Researcher: The target is glycerol-3-phosphate cytidylyltransferase: MKIGVYPMVADILHTVHVIAIEEAKKQCDYLIVALHCCPNYKNPVQTIYERYMQLRAIKYVDEVIPYENINDVENMLRSLCFDIYFLGEDYKDKDWECRDVVVGLGKEIVYLSRQHIYSSTNLKKRIVSHQVGE

The starting nanobody, numbered sequentially, is: EVQLVESGGGLVQPGGSLRLSCAASGGTISNSRMGWFRQAPGKEREFVAAIIVIGDKTAYADSVKGRFTISADNSKNTAYLQMNSLKPEDTAVYYCAKLRFLGKFDWGQGTLVTVSS

Modelled complex:
Amino acid sequence: MKIGVYPMVADILHTVHVIAIEEAKKQCDYLIVALHCCPNYKNPVQTIYERYMQLRAIKYVDEVIPYENINDVENMLRSLCFDIYFLGEDYKDKDWECRDVVVGLGKEIVYLSRQHIYSSTNLKKRIVSHQVGE
Amino acid sequence: EVQLVESGGGLVQPGGSLRLSCAASGGTISNSRMGWFRQAPGKEREFVAAIIVIGDKTAYADSVKGRFTISADNSKNTAYLQMNSLKPEDTAVYYCAKLRFLGKFDWGQGTLVTVSS
């Protein structure tokens, strides 16, 4: 059984997230979404409960595991017995936080291509512009 | 919350073997992810081994791969760590762990393993 892990914040879940998640599921037998509860670098609009419930409703997601901080996620990753780690392609040339742990475990890393230009930030801007324009 | 109690630690000579046990109470280890960590004096706690209790999927730290074997027995609600070809570098307090919600672990109290002549 090939276990995949895909970390995300999943604020305002929409089409681009679902497409990426489907692409990840095609490459593993069991897909875990590691849900970042309280990212230091973001201020999610949705609560952790809202984000969790949205993710668990996606048919390609086999399990959602929330985590609060870096120490928790690093220990969690070591204990999940996973095979493949997914990231958005935008992280390919960046020093993403759990990189040392994942590389040290010798696991496959797959960067998922972005099929769409939409992001949670862009979607929020579109909503505001729509309200003002009307 | 699950309570975890380790046993089987002790003094052993280099090249020897020990089997650690982790008995769980207050909940089942079925459908759980169980692990062993260790901490030598003055060092950070480090990962040793993990198992998904249902299924045969395991993971090991490079330093113990081929020498240590993690296992679980659902009927006894117990996880095990078989440690073979022990080295002085394996001297540490060994902790059993069960992954729970929010990426947190339930931890045992630890059992001391000393590998010395």

Modeller: All structures and binding effects here are model predictions, so experiments might show something different.

Researcher: What does p.Arg33Tyr/p.Arg100Gly do to the starting binder?

Modeller: Computed binding goes down sharply. Arg33 in CDR1 originally forms a salt bridge with target Glu63 and rests against Leu80, while Arg100 in CDR3 has no lasting contact. The variant has no reliable pose. Losing the salt bridge may matter, but so may glycine loosening the loop.

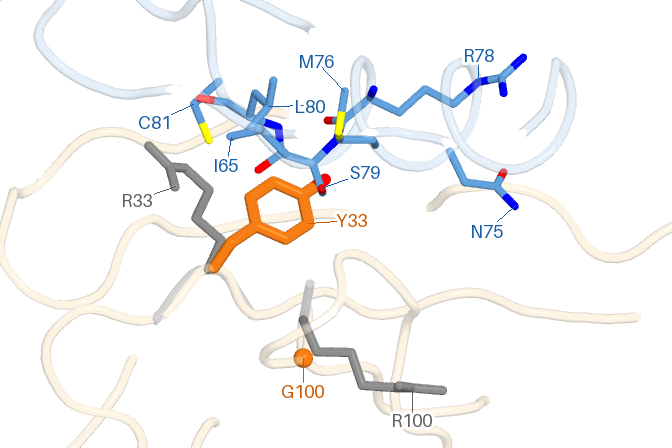
Replacements p.Arg33Tyr/p.Arg100Gly overlaid on the starting pose near target Met76, Ser79 and Leu80, with old side chains gray, new ones orange and target residues blue. Each close-up shows one of several predicted models, with close polar atoms joined by dashes; the text counts only contacts that most of the models share.

Researcher: And p.Ala59Trp/p.Lys104Glu?

Modeller: It scores far below the start. Ala59 in CDR2 lies against target Cys81, and Lys104 in CDR3 pairs with the target's acidic Glu68 and Asp72. No dependable pose emerges afterwards. Tryptophan could crowd the interface and glutamate could repel those acids, but their effects cannot be separated.

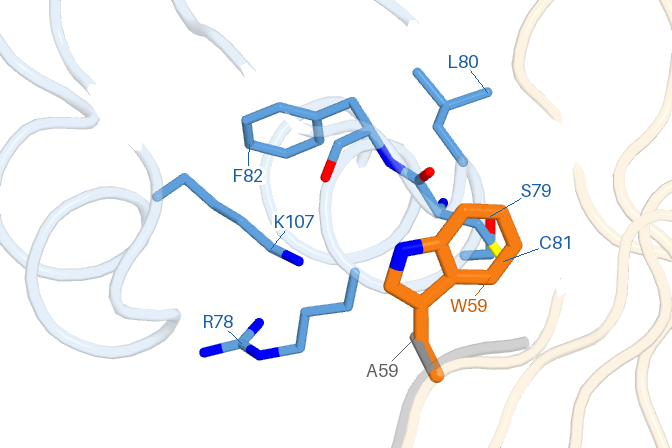
Replacement p.Ala59Trp overlaid on the starting pose near target Leu80, Cys81 and Phe82.

Researcher: How does p.Arg33His/p.Ile52Phe fare?

Modeller: It is far superior by the score and becomes the current lead. His33 keeps the contact with target Leu80 and meets Glu63 through a hydrogen bond instead of a salt bridge. In CDR2, Ile52 touches target Cys81, whereas Phe52 lies against Ile3 and Tyr30, strand residues that plausibly suit an aromatic ring. The gain comes although binder Lys57 loses its contact with target Cys81 and its hydrogen bond to the Met1 backbone. Neither replacement can take sole credit.

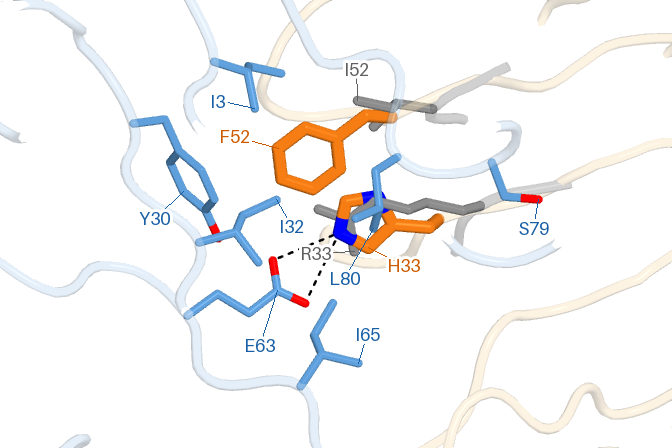
Replacements p.Arg33His/p.Ile52Phe beside target Ile3, Tyr30, Glu63 and Leu80.

Researcher: What about p.Gly55Leu/p.Leu99Thr on that lead?

Modeller: Computed binding goes down a long way. Gly55 in CDR2 only grazes target Met1, while Leu55 covers Met1, Ile3 and Tyr30, and binder Lys57 recovers its bond to Met1. In CDR3, however, Leu99's packing against target Met76 gives way to Thr99 brushing Ser79, and binder Leu102 loses its backbone hydrogen bond and packing with target Pro66. The CDR3 losses may outweigh the CDR2 gains.

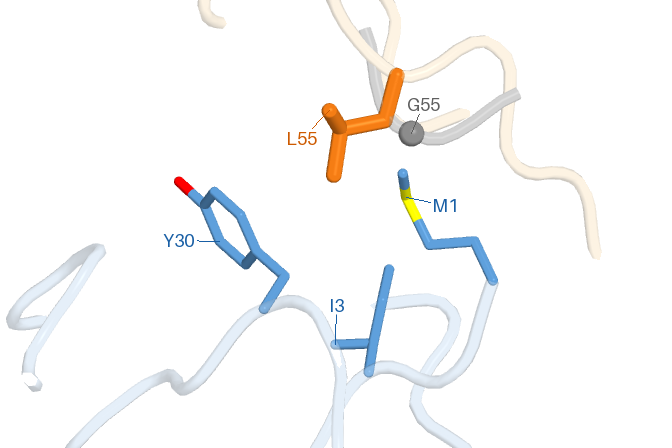
Replacement p.Gly55Leu beside target Met1, Ile3 and Tyr30.

Researcher: And p.Gly55Asn/p.Leu99Met, at the same positions?

Modeller: This variant scores below the current lead. Asn55 settles against target Met1, Met99 reaches Ile65 and Leu80 as well as Met76, and binder Lys57 regains target Cys81. These added contacts do not explain the decline, and either replacement could be responsible.

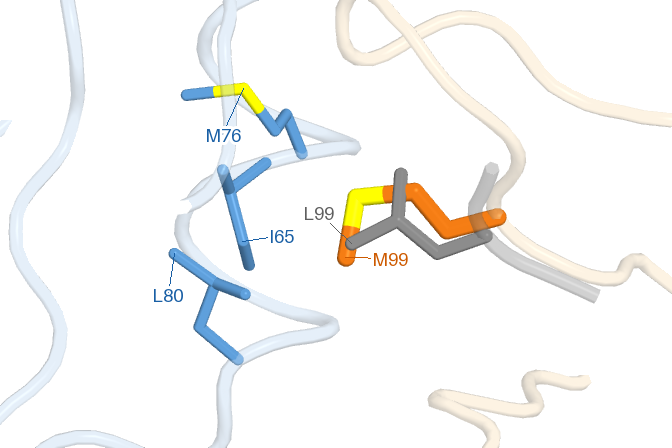
Replacement p.Leu99Met among target Ile65, Met76 and Leu80.

Researcher: What does p.Leu99Pro do alone?

Modeller: It is inferior by the score. Proline gives up target Met76 and only skims Ser79. Elsewhere, binder His33 gains a hydrogen bond to the target's Leu80 backbone, and Phe52 picks up target Cys81 as Ala59 lets it go. Leucine's hydrophobic reach toward Met76 seems useful, though proline may also reshape the loop.

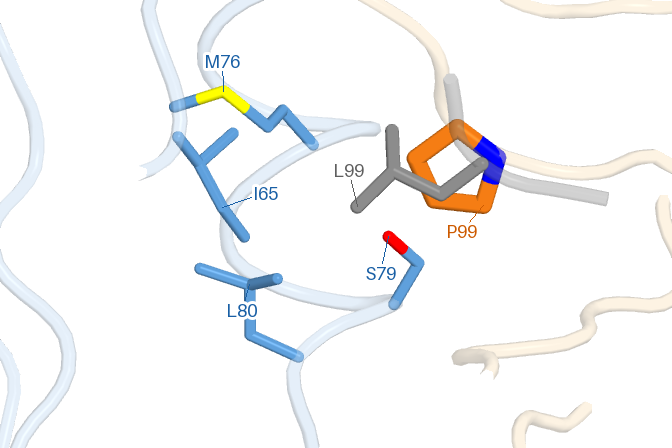
Replacement p.Leu99Pro near target Met76 and Ser79.

Researcher: How about p.His33Ile?

Modeller: Computed binding goes down steeply, and the binder's placement becomes uncertain. Isoleucine might match target Leu80 in character, but it cannot supply histidine's hydrogen bond to Glu63. Hydrophobicity alone is apparently insufficient here.

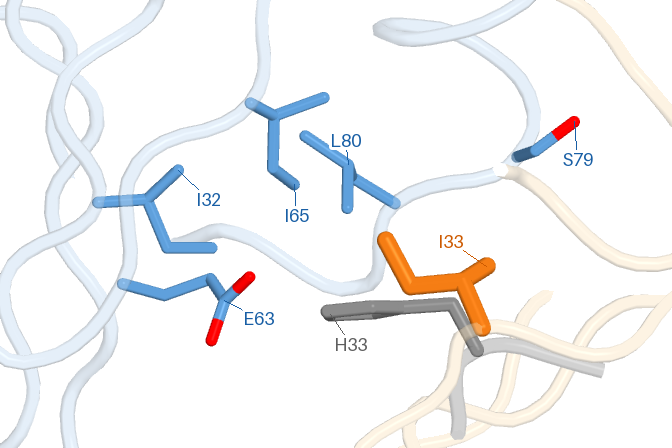
Replacement p.His33Ile near target Glu63 and Leu80.

Researcher: And p.His33Glu?

Modeller: That scores far below the current lead, again without a trustworthy pose. Glutamate is polar, but it normally accepts hydrogen bonds, and it would bring negative charge to where histidine bonds with target Glu63. Repulsion is a likely explanation.

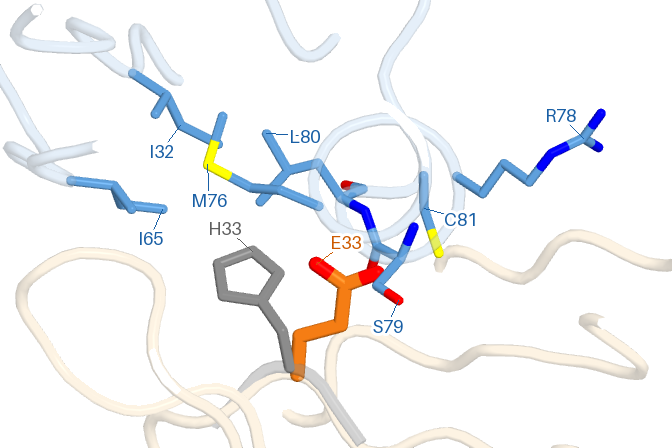
Replacement p.His33Glu overlaid on the lead's pose near target Ile32, Ile65 and Leu80.

Researcher: What happens with p.Phe105Ser in CDR3?

Modeller: The variant is markedly inferior by the score. Phe105 lies across Asn75 and Ser79 on a target helix, whereas serine holds no stable contact. The binder's Leu99, Phe101 and Ala59 also lose target Met76, Pro66 and Cys81, respectively. Binder His33 and Phe101 now touch target Ile65, and Lys57 bonds to Met1, without making up the loss. The ring probably helps seat the surrounding interface.

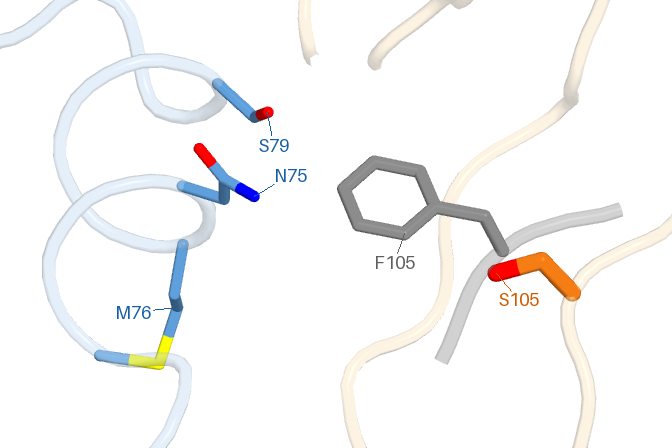
Replacement p.Phe105Ser beside target Asn75, Met76 and Ser79.

Researcher: And p.Ala50Leu in CDR2?

Modeller: Computed binding goes down heavily. Alanine's methyl group sits against target Ser79, and with leucine no convincing pose is found. There may be too little room for a branched side chain so close to the helix.

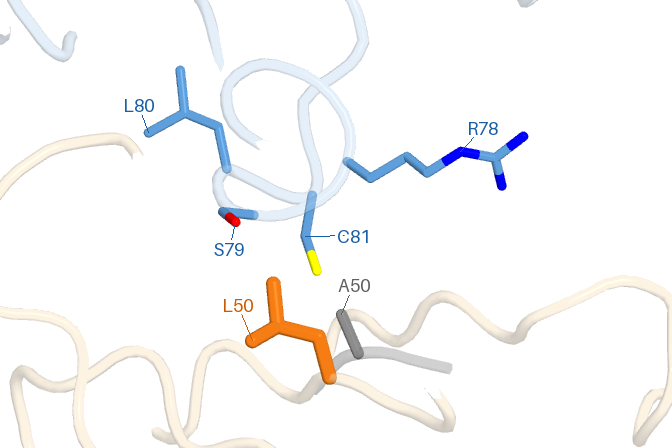
Replacement p.Ala50Leu near target Arg78, Ser79 and Leu80.

Researcher: What comes of p.Leu99Arg?

Modeller: It scores far below the current lead. Leucine's contact with target Met76 gives way to an unresolved binding pose. Arginine would put a long, charged side chain by the target's hydrophobic Ile65, Met76 and Leu80, where burying it is probably costly.

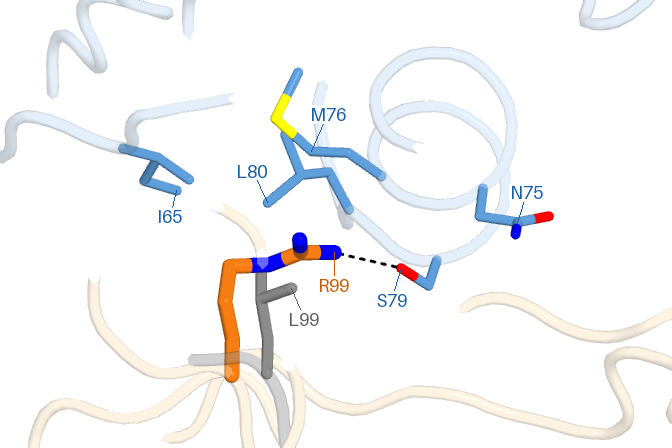
Replacement p.Leu99Arg near target Ile65, Met76 and Leu80.

Researcher: How does p.Gly55Asn/p.Phe105Met compare?

Modeller: By the score, it is much inferior. Asn55 again rests on target Met1, but Met105 leaves Asn75 and scarcely reaches Ser79. Together with the serine result, this suggests that a broad ring suits position 105, although Asn55 may share the blame.

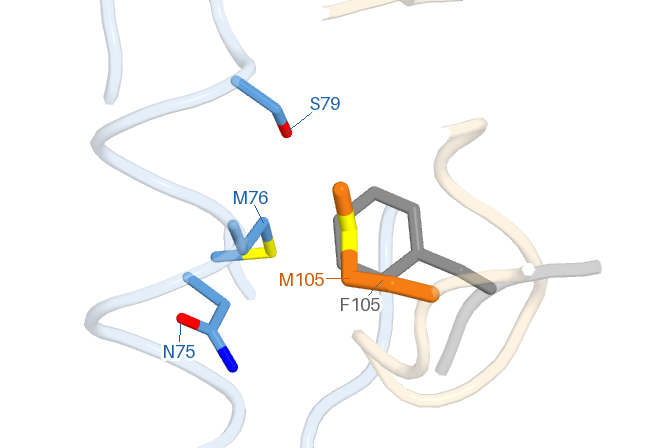
Replacement p.Phe105Met beside target Asn75, Met76 and Ser79.

Researcher: What about p.Gly55Phe?

Modeller: Computed binding goes up, and this variant becomes the current lead. Where glycine hardly meets target Met1, phenylalanine packs against both Met1 and Tyr30. Binder Lys57 recovers its hydrogen bond to the target's Met1 backbone and its contact with Cys81, though binder Leu102 stops packing against target Pro66. The ring likely extends the hydrophobic cover that Phe52 provides. Leucine and asparagine here appear only alongside other replacements, so their own effects remain unknown.

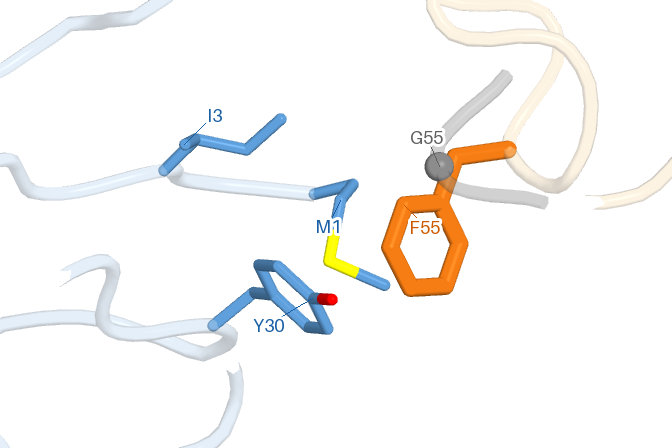
Replacement p.Gly55Phe beside target Met1, Ile3 and Tyr30.

Researcher: And p.Phe52Trp on this lead?

Modeller: It scores far below it. Tryptophan keeps target Ile3 and Tyr30 and adds Ile32, and binder Leu102 packs against target Pro66 again. However, binder His33 loses its hydrogen bond to target Glu63. The larger ring may disturb that pairing, which would fit the losses with isoleucine and glutamate at position 33.

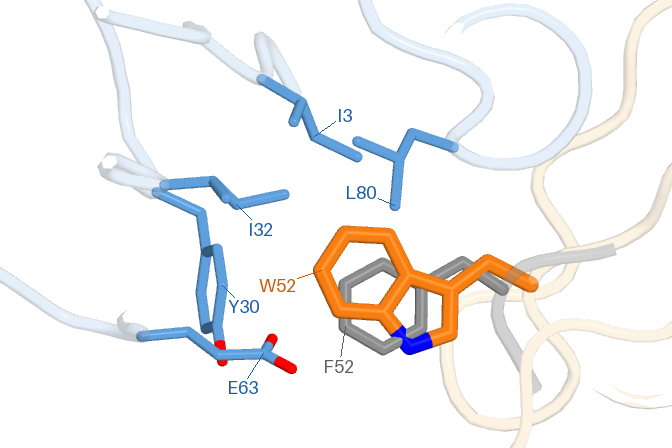
Replacement p.Phe52Trp among target Ile3, Tyr30, Ile32 and Glu63.

Researcher: What does p.Phe101Trp do in CDR3?

Modeller: It scores about level with the current lead, which is retained. Both rings lie against target Tyr52 and Pro66, so the extra bulk seems tolerated without finding a new partner.

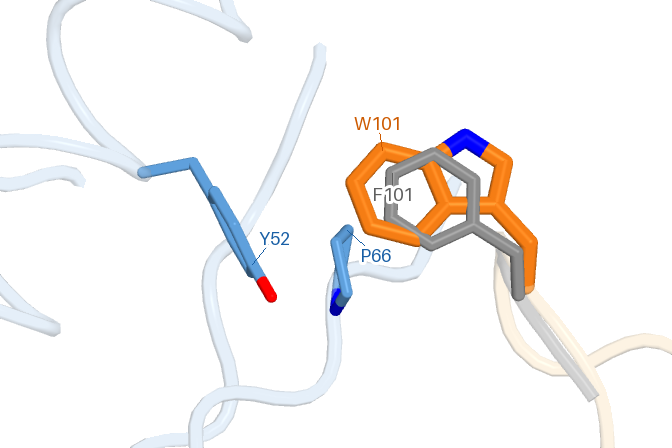
Replacement p.Phe101Trp beside target Tyr52 and Pro66.

Researcher: Which design is best overall?

Modeller: The one carrying p.Arg33His/p.Ile52Phe/p.Gly55Phe, which scores far above the start and has a confidently predicted interface: EVQLVESGGGLVQPGGSLRLSCAASGGTISNSHMGWFRQAPGKEREFVAAIFVIFDKTAYADSVKGRFTISADNSKNTAYLQMNSLKPEDTAVYYCAKLRFLGKFDWGQGTLVTVSS

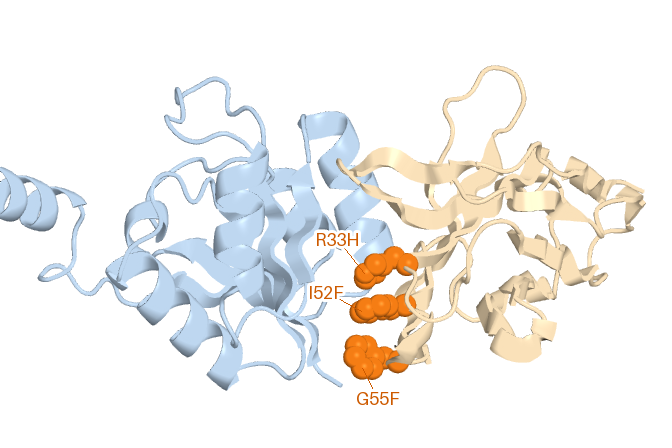
The whole final complex, with the target pale blue, the binder pale orange and side chains that differ from the start as orange spheres.

Researcher: What does this target want from a binder?

Modeller: The predictions favor phenylalanines at binder positions 52 and 55, covering the target's Met1, Ile3 and Tyr30 patch, and a hydrogen bond donor such as His33 facing Glu63. Along the target helix, they favor small Ala50 against Ser79, hydrophobic Leu99 against Met76, and aromatic Phe105 over Asn75 and Ser79. Position 101 accepts phenylalanine or tryptophan.

The modelled interface also rests on binder Lys57 pairing with target Asp83, binder Lys104 with target Glu68 and Asp72, and the backbones of binder Leu102 and Gly103 bonding to target Pro66. The binder's framework Phe37 and Phe47 lie against target Asn75 and Arg78. None of these is varied alone.

The predictions argue against isoleucine or glutamate at binder position 33, leucine at 50, tryptophan at 52, proline or arginine at 99, and serine at 105. Extra packing appears worthwhile only when the existing anchors stay in place.